# Interface variants of a minibinder against an SCP2 sterol-binding domain-containing protein

The target is an SCP2 sterol-binding domain-containing protein from Actinomycetota.

Target sequence: MAKYLSQEWLDEGRKLSEEFPERPGASARMQYVVTGAPEGDVKYYWVLENGKIQESTLGEDANADFTITTTYDDSKKIQDGELDPNAAFMQGRMKVTGNMGKLMALMPLTQSPEYKAIQEKIRAVTDY

Starting binder sequence: NIIIRLRALPIVALTLYLFILNPKLSVEQLIQGYNNAAKEAEEEGGDPGVSPEEFNRILRLIRKARKVIMKSEEKIVNGEVVYDVTLIIEPN

Predicted structure:
């Protein structure tokens, strides 16, 4: 079990992402911001190259292509599978800023059965 | 096939693409997504480019379609990023 939003949790997600099939063009630097977590706001970023997470790190990436911002409570609901991330976006509960073209290029990955299966595995190791 | 071409701000293009990938989203959620996208476009000083009536027509075509392909091309017009979107809609 890894504490949600810890570096250990990020490391587990990256290791599980090695099971993704390679997806040419699914490359982006993704900043995530979670507001209102118990110990303050949490920022972390991913570096994706062709569908695989090369880096998953607490902090800010000055070269992020886009930023996704959510509240802590909503982020837990999304991570648990209780709240569909597409619905969250449509309801204004997930704010996206920056390069939307890069985000659109990732959507075949994020909407894939392989990605959804890995999210289930991450849920299984996530401790809130 | 029905071919629709439109110029969209990035957030509007993202909303359309999300709907095409998730056609089971409710009509209420889609309207909310469009309203959010149009509001953000106007706050950036831009024209959302697509009227509510035209957006609703596009949604109805997409929902009835057997297959939809979205092609988008990023453009810079007057210093603003926009997307020239082509929807290729195969009717049912």
């Amino acid at each position: 079990m890894a504490k949600y939003l810890s570096q250990e949790w990020l490391d587990e997600g990256r290791k599980l992402s090695e099971e993704f099939p390679e997806r040419p063009g699914a490359s982006a630097r993704m900043q995530y911001v979670v507001t209102g977590a118990p110990e303050g706001d949490v920022k972390y970023y991913w570096v994706l190259e062709n569908g695989k997470i090369q880096e998953s790190t607490l902090g800010e990436d000055a070269n992020a292509d886009f930023t996704i911002t959510t509240t802590y409570d909503d982020s837990k609901k999304i991570q648990d599978g209780e709240l569909d991330p597409n619905a969250a976006f449509m309801q204004g509960r997930m704010k996206v800023t920056g390069n939307m073209g890069k985000l659109m290029a990732l959507m075949p990955l994020t909407q894939s059965p392989e990605y959804k299966a890995i999210q289930e595995k991450i849920r299984a190791v996530t401790d809130y | 096939n029905i071919i629709i071409r439109l110029r969209a701000l990035p957030i509007v293009a993202l909303t359309l693409y999300l709907f095409i990938l998730n056609p089971k989203l409710s009509v209420e959620q889609l309207i909310q997504g469009y309203n959010n996208a149009a509001k953000e476009a106007e706050e950036e000083g831009g024209d959302p480019g697509v009227s509510p009536e035209e957006f609703n027509r596009i949604l109805r075509l997409i929902r009835k379609a057997r297959k939809v392909i979205m092609k988008s091309e990023e453009k810079i017009v007057n210093g603003e990023v926009v997307y020239d979107v082509t929807l290729i809609i195969e009717p049912n």

Every structure and every verdict on binding here comes from prediction, not from measurement.

## The helices facing target Phe89 and Met90

The first variant takes the starting binder as its template and changes alanine 13 to tyrosine and glutamine 29 to phenylalanine. Ala13, in the first helix, grazes target Met104, while Gln29, in the second, makes only light contact with target Ala87, Met90 and Gln91. Against the template, the variant is predicted to bind worse. It has no reliable bound arrangement, so crowding by either new ring is only a conjecture.

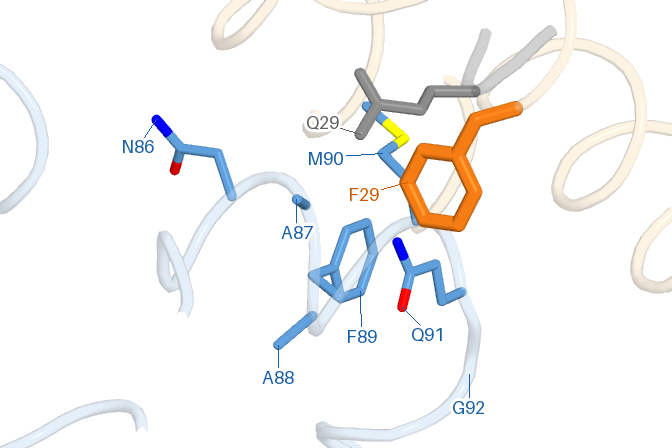
Glutamine 29 to phenylalanine, laid onto the template's pose near target Ala87, Met90 and Gln91, with the old side chain gray, the new one orange and target residues blue. These views use one predicted model apiece and draw its polar contacts as dashes; some don't hold up in repeat predictions, and the text doesn't count them.

The next variant changes proline 10 to tryptophan and glycine 33 to glutamate. Binder Pro10, in the first helix, rests against target Met100, and binder Gly33, in the second, just reaches target Met90. Were the binder to take on both changes, the expected result would be a large loss of binding. No dependable complex emerges. Either larger residue might obstruct docking, and the glutamate would also bring a charge near a nonpolar side chain.

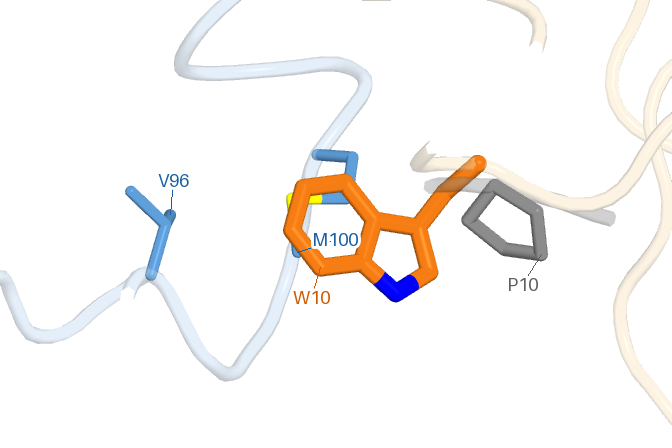
Proline 10 to tryptophan, laid onto the template's pose beside target Val96 and Met100.

Isoleucine 11 to serine is then paired with glycine 33 to tryptophan. Binder Ile11, in the first helix, lies against target Phe89, next to the methionine that the glycine skims. For the binder in complex with the target, the pair is predicted to reduce affinity sharply. Again the binder cannot be placed with confidence. Lost hydrophobic contact at position 11 and added bulk at position 33 are both plausible causes.

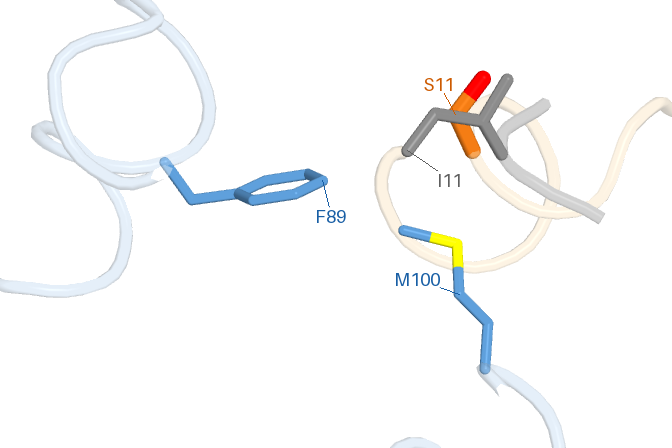
Isoleucine 11 to serine, with target Phe89 and Met100.

Another variant changes leucine 18 to isoleucine and serine 26 to threonine. Binder Leu18, in the first helix, meets target Phe89, Met90 and Met107, whereas binder Ser26 lies in a loop without lasting target contact. The modelled interaction benefits greatly, and this variant becomes the template. Ile18 keeps the leucine's partners and adds target Asn86, while Thr26 stays uninvolved. Binder Leu14 also gains target Val96, and binder Thr15 gains target Phe89. The altered branching may let the helix settle differently, although a contribution from the loop change cannot be excluded.

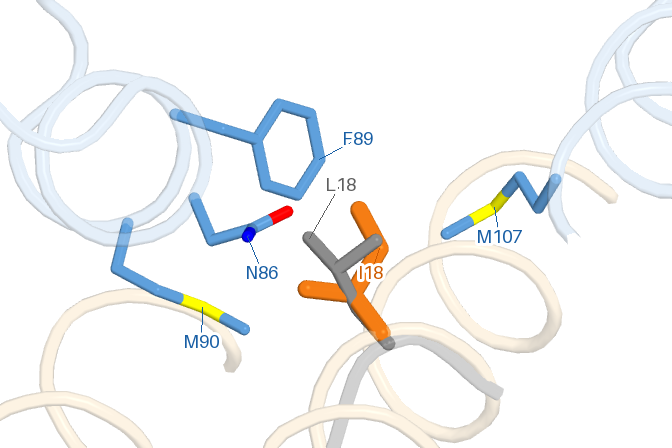
Leucine 18 to isoleucine, among target Asn86, Phe89, Met90 and Met107.

A single change, threonine 15 to isoleucine, replaces a first-helix residue that touches target Phe89 and Met90. Relative to the template, predicted binding is better, and the change is carried forward. Binder Ile15 has the same partners, and exchanging a hydroxyl for hydrocarbon plausibly suits these nonpolar side chains in this setting. The contacts do not fully explain the gain, since binder Leu14, Asn22 and Leu25 lose their packing against target Val96, Asn86 and Ala87, respectively.

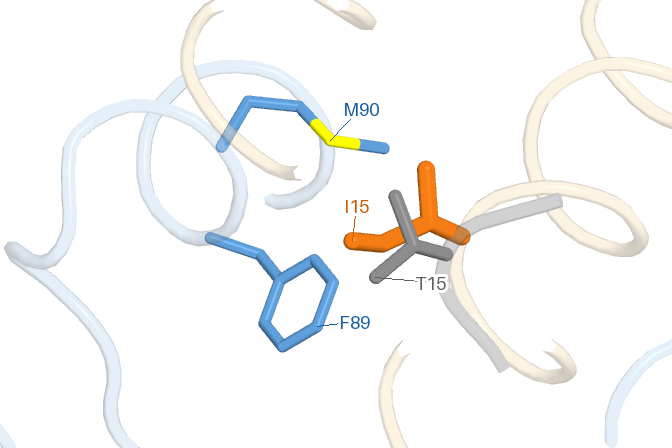
Threonine 15 to isoleucine, beside target Phe89 and Met90.

Glycine 33 to tyrosine is next combined with serine 72 to leucine. In this template binder Gly33 shares a backbone-to-backbone hydrogen bond with target Met90, and binder Ser72, in the second strand, brushes target Met104. Were the binder to adopt the pair, much weaker binding would be expected. Tyr33 now presses against target Phe89 and Met90, and Leu72 against target Met104. However, hydrogen bonds are lost from binder Asn36 to the target Met90 backbone and from binder Asn22 to target Gln111. The ring may hold the second helix too far out for close backbone contact.

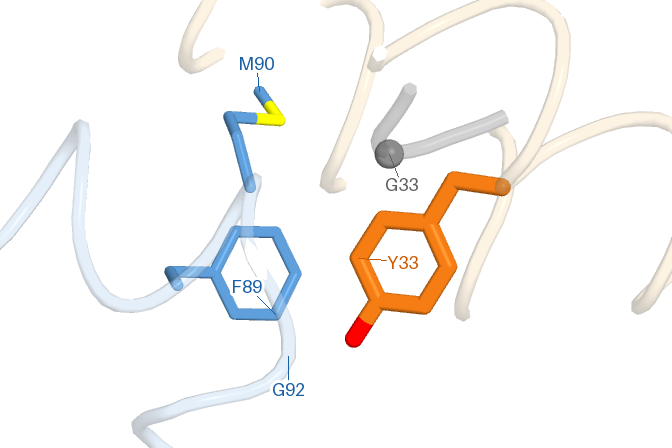
Glycine 33 to tyrosine, with target Phe89, Met90 and Gly92.

## The connecting loop and the first strand

Leucine 25 to glycine removes a side chain that leans on target Asn86 from the loop between the binder's helices. In the complex, this is computed to be a strongly affinity-reducing change. Gly25 has no stable partner, and binder Asn22 loses its hydrogen bond to target Asn86. Binder Ile11 and Gln32 also release target Met100 and Gln91, respectively, although binder Gln29 gains target Met90. The leucine probably both covers the target and steadies a loop that glycine leaves too flexible.

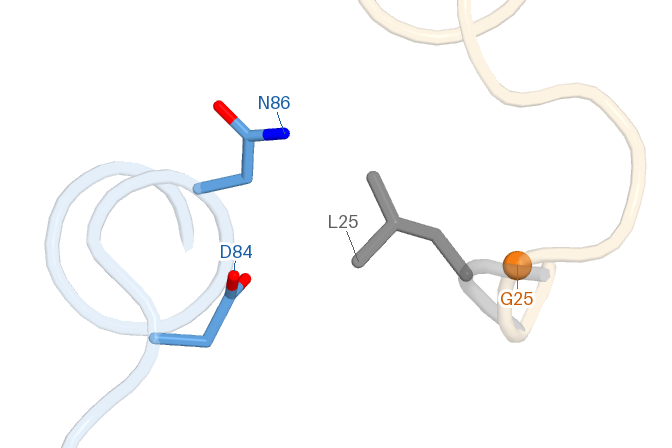
Leucine 25 to glycine, near target Asp84 and Asn86.

Alanine 8 to isoleucine enlarges a residue in the binder's first strand that has no persistent contact with the target. The predicted interaction benefits, and Ile8 joins the template. The new side chain also stays clear of the target, so the contacts offer no explanation. Isoleucine generally favors strands, and it may support the binder's own fold.

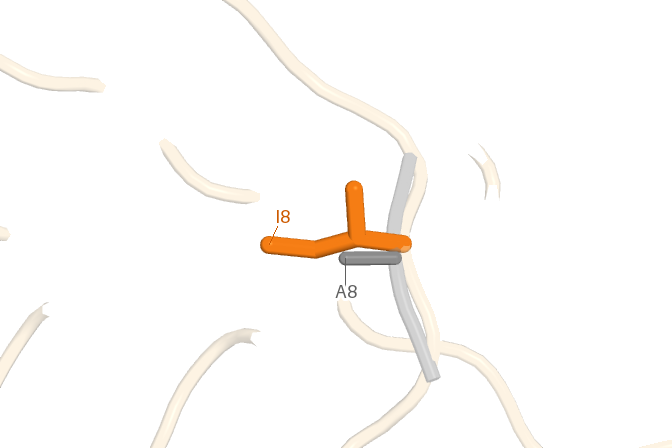
Alanine 8 to isoleucine, with no target residue near enough to be drawn.

## The surface spanning target Met90 and Met107

The following variant changes leucine 21 to valine and glutamine 32 to tyrosine. Binder Leu21, at the end of the first helix, contacts target Met107, and binder Gln32, in the second, contacts target Gln91. Compared with the template, it is predicted to bind far worse. Val21 touches target Gln111 instead of the methionine, while Tyr32 spans target Met90 and Gln91. The shorter valine may give up useful hydrophobic packing, or the ring may fit poorly, and the two effects cannot be separated.

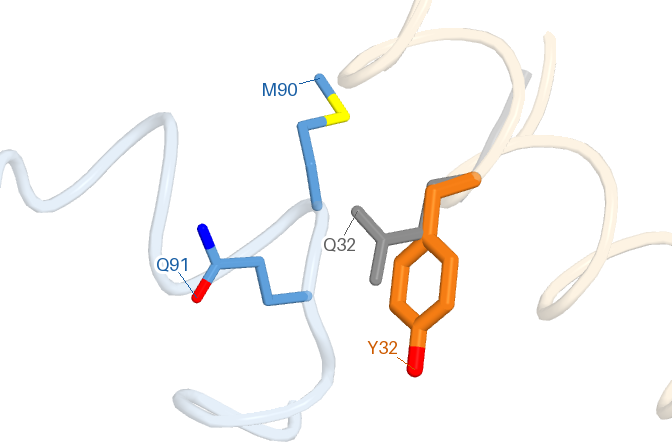
Glutamine 32 to tyrosine, beside target Met90 and Gln91.

Glycine 33 to phenylalanine is made alone, at the point where the binder's second helix lightly meets target Met90. Were the binder to carry this change, a large loss of binding would be predicted. No trustworthy bound structure results, and here position 33 alone is responsible. The likely reason is that the helix passes too close to the target to leave room for a large side chain, which also fits the variants containing glutamate, tryptophan and tyrosine there.

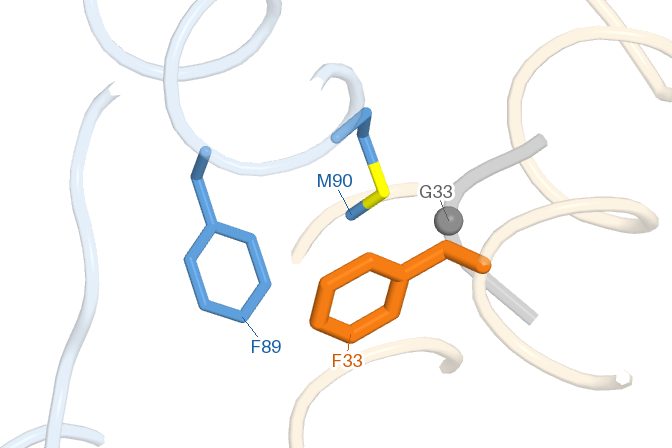
Glycine 33 to phenylalanine, with target Phe89 and Met90.

Tyrosine 17 to leucine replaces a ring in the binder's first helix that lies against target Met104 and Met107. For the bound pair, the change is modelled as affinity-reducing. Leu17 retains both methionines, and binder Ala13 and Leu14 now engage target Met104, but binder Tyr83 loses its packing against target Gly101. Aromatic rings often associate favorably with methionine sulfur, so leucine may make poorer contacts with the same partners.

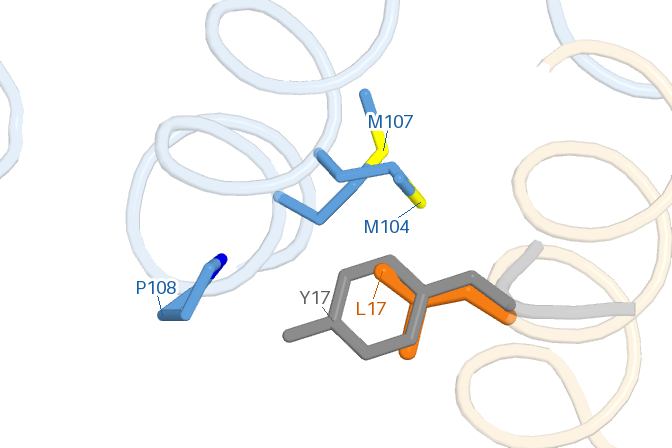
Tyrosine 17 to leucine, near target Met104, Met107 and Pro108.

Tyrosine 17 to tryptophan then accompanies glycine 33 to leucine, altering both the binder's ring on target Met104 and Met107 and its slight contact with target Met90. The computed interaction suffers severely, and the binder's placement is uncertain. Given the effect of phenylalanine at position 33, Leu33 is the likelier cause, which leaves the merit of Trp17 unknown.

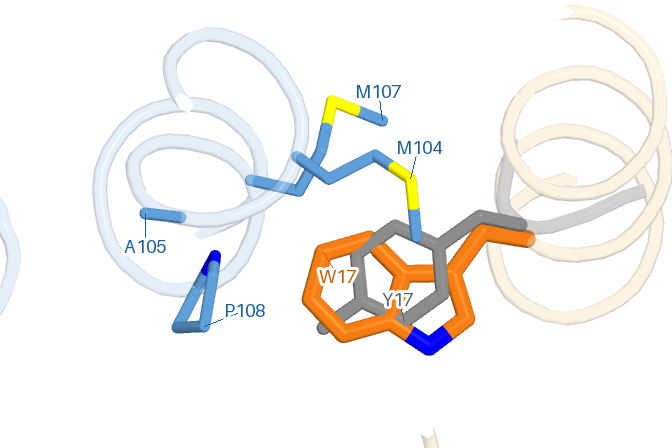
Tyrosine 17 to tryptophan, with target Met104, Ala105, Met107 and Pro108.

Within the first helix, leucine 14 to tyrosine is combined with isoleucine 18 to phenylalanine. Binder Leu14 sits among target Phe89, Leu103 and Met107, and binder Ile18 among target Asn86, Phe89, Met90 and Met107. Set against the template, predicted binding is far worse. Tyr14 extends to target Met100 and Met104, while Phe18 exchanges target Phe89 for Gln111. Binder Ile15 also loses target Phe89, and binder Tyr83 no longer rests on target Gly101. Together the rings may be too large for the helix to seat closely.

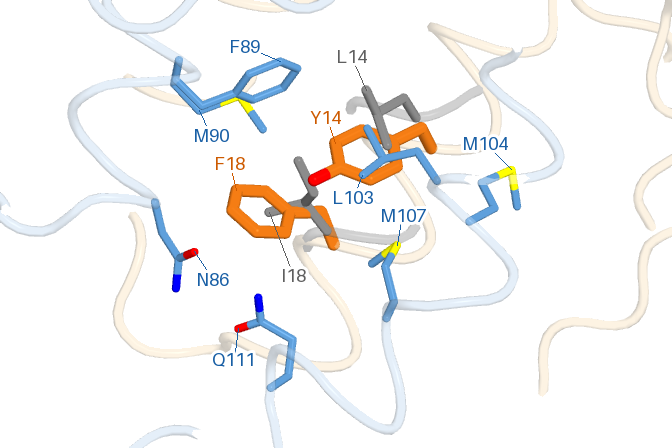
Leucine 14 to tyrosine and isoleucine 18 to phenylalanine, among target Asn86, Phe89, Met90, Leu103, Met104, Met107 and Gln111.

Isoleucine 18 to serine, at the same site over target Phe89 and Met90, is paired with tyrosine 83 to tryptophan. Binder Tyr83, in the third strand, covers target Met100, Gly101 and Met104 and hydrogen-bonds to the backbone of that glycine. Were the binder to accept both changes, essentially no change in binding would be expected, and the template stays. Ser18 only grazes target Met90 and Met107, and Trp83 keeps the packing without the hydrogen bond. Binder Leu14 trades target Phe89 for Met100 and Met104, and binder Leu21 gains target Pro108. These contacts or the larger ring may offset the losses, or position 18 may depend more on avoiding crowding than on filling space.

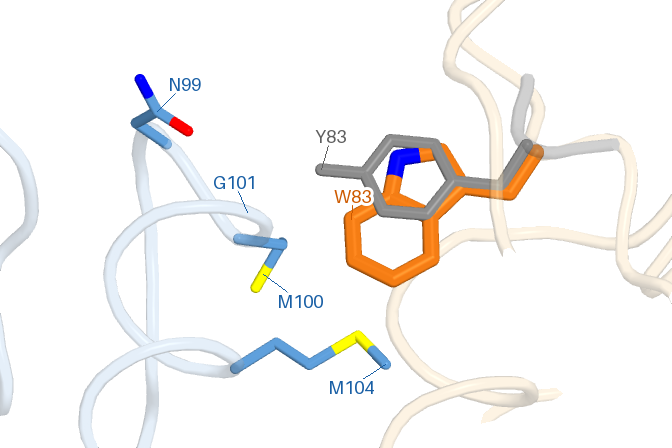
Tyrosine 83 to tryptophan, with target Asn99, Met100, Gly101 and Met104.

## Side chains around target Phe89, Met90 and Met100

A further variant changes isoleucine 15 to threonine and leucine 30 to glycine. Binder Ile15 contacts target Phe89 and Met90, and binder Leu30, in the second helix, bears on the same methionine. In the complex, the pair is predicted to enhance affinity, and both changes enter the template. Thr15 keeps both partners, while Gly30 scarcely reaches the methionine. Binder Leu14 and Asn22 regain packing against target Val96 and Asn86, respectively, and binder Leu25 gains target Met90. Because isoleucine outperforms threonine at position 15 in the earlier template, relief of crowding at position 30 is a reasonable inference, although Gly30 is never tested alone.

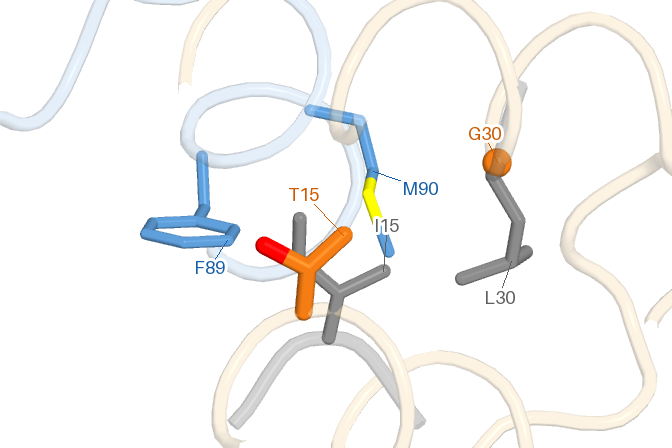
Isoleucine 15 to threonine and leucine 30 to glycine, beside target Phe89 and Met90.

Isoleucine 11 to valine shortens a binder side chain that bridges target Phe89 and Met100. The modelled interaction is essentially unaffected, and the template keeps isoleucine. Val11 holds target Met100 but no longer reaches target Phe89. That contact may be dispensable because other residues of the first helix also face the ring.

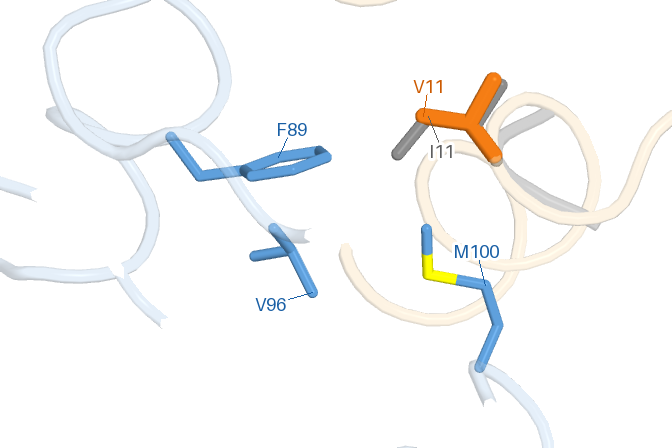
Isoleucine 11 to valine, with target Phe89, Val96 and Met100.

## The interface as a whole

The best design carries alanine 8 to isoleucine, leucine 18 to isoleucine, serine 26 to threonine and leucine 30 to glycine, with position 15 back at threonine. It is predicted to bind far better than the starting binder, and its interface is modelled with confidence.

Final binder sequence: NIIIRLRILPIVALTLYIFILNPKLTVEQGIQGYNNAAKEAEEEGGDPGVSPEEFNRILRLIRKARKVIMKSEEKIVNGEVVYDVTLIIEPN

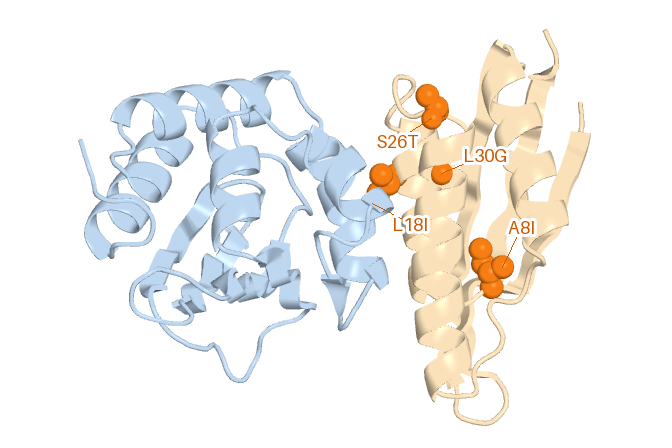
The whole final complex, with the target pale blue, the binder pale orange and side chains that differ from the start as orange spheres.

The predictions favor a binder whose first helix lays moderately sized, mostly nonpolar side chains across target Phe89, Met90, Met100, Leu103, Met104 and Met107. Binder Leu14 and Ile18 form the center, flanked by Pro10, Ile11, Thr15 and Leu21. Position 11 tolerates valine, and position 15 accepts threonine or isoleucine, the latter being preferred in the only direct comparison. Position 18 tolerates serine, at least alongside Trp83. Aromatic residues suit the region around target Met104, where binder Tyr17 is preferred to leucine and binder Tyr83 also hydrogen-bonds to the backbone of target Gly101.

Beside target Asn86, the predictions favor keeping binder Leu25 for packing and Asn22 for hydrogen bonding. In the binder's second helix they favor a close approach, with Gln32 against target Met90 and Gln91, Gly33 and Asn36 hydrogen-bonded to the target Met90 backbone, and probably little bulk at position 30. They disfavor a large side chain at binder position 33, glycine at 25, paired aromatic rings at 14 and 18, and valine at 21 combined with tyrosine at 32.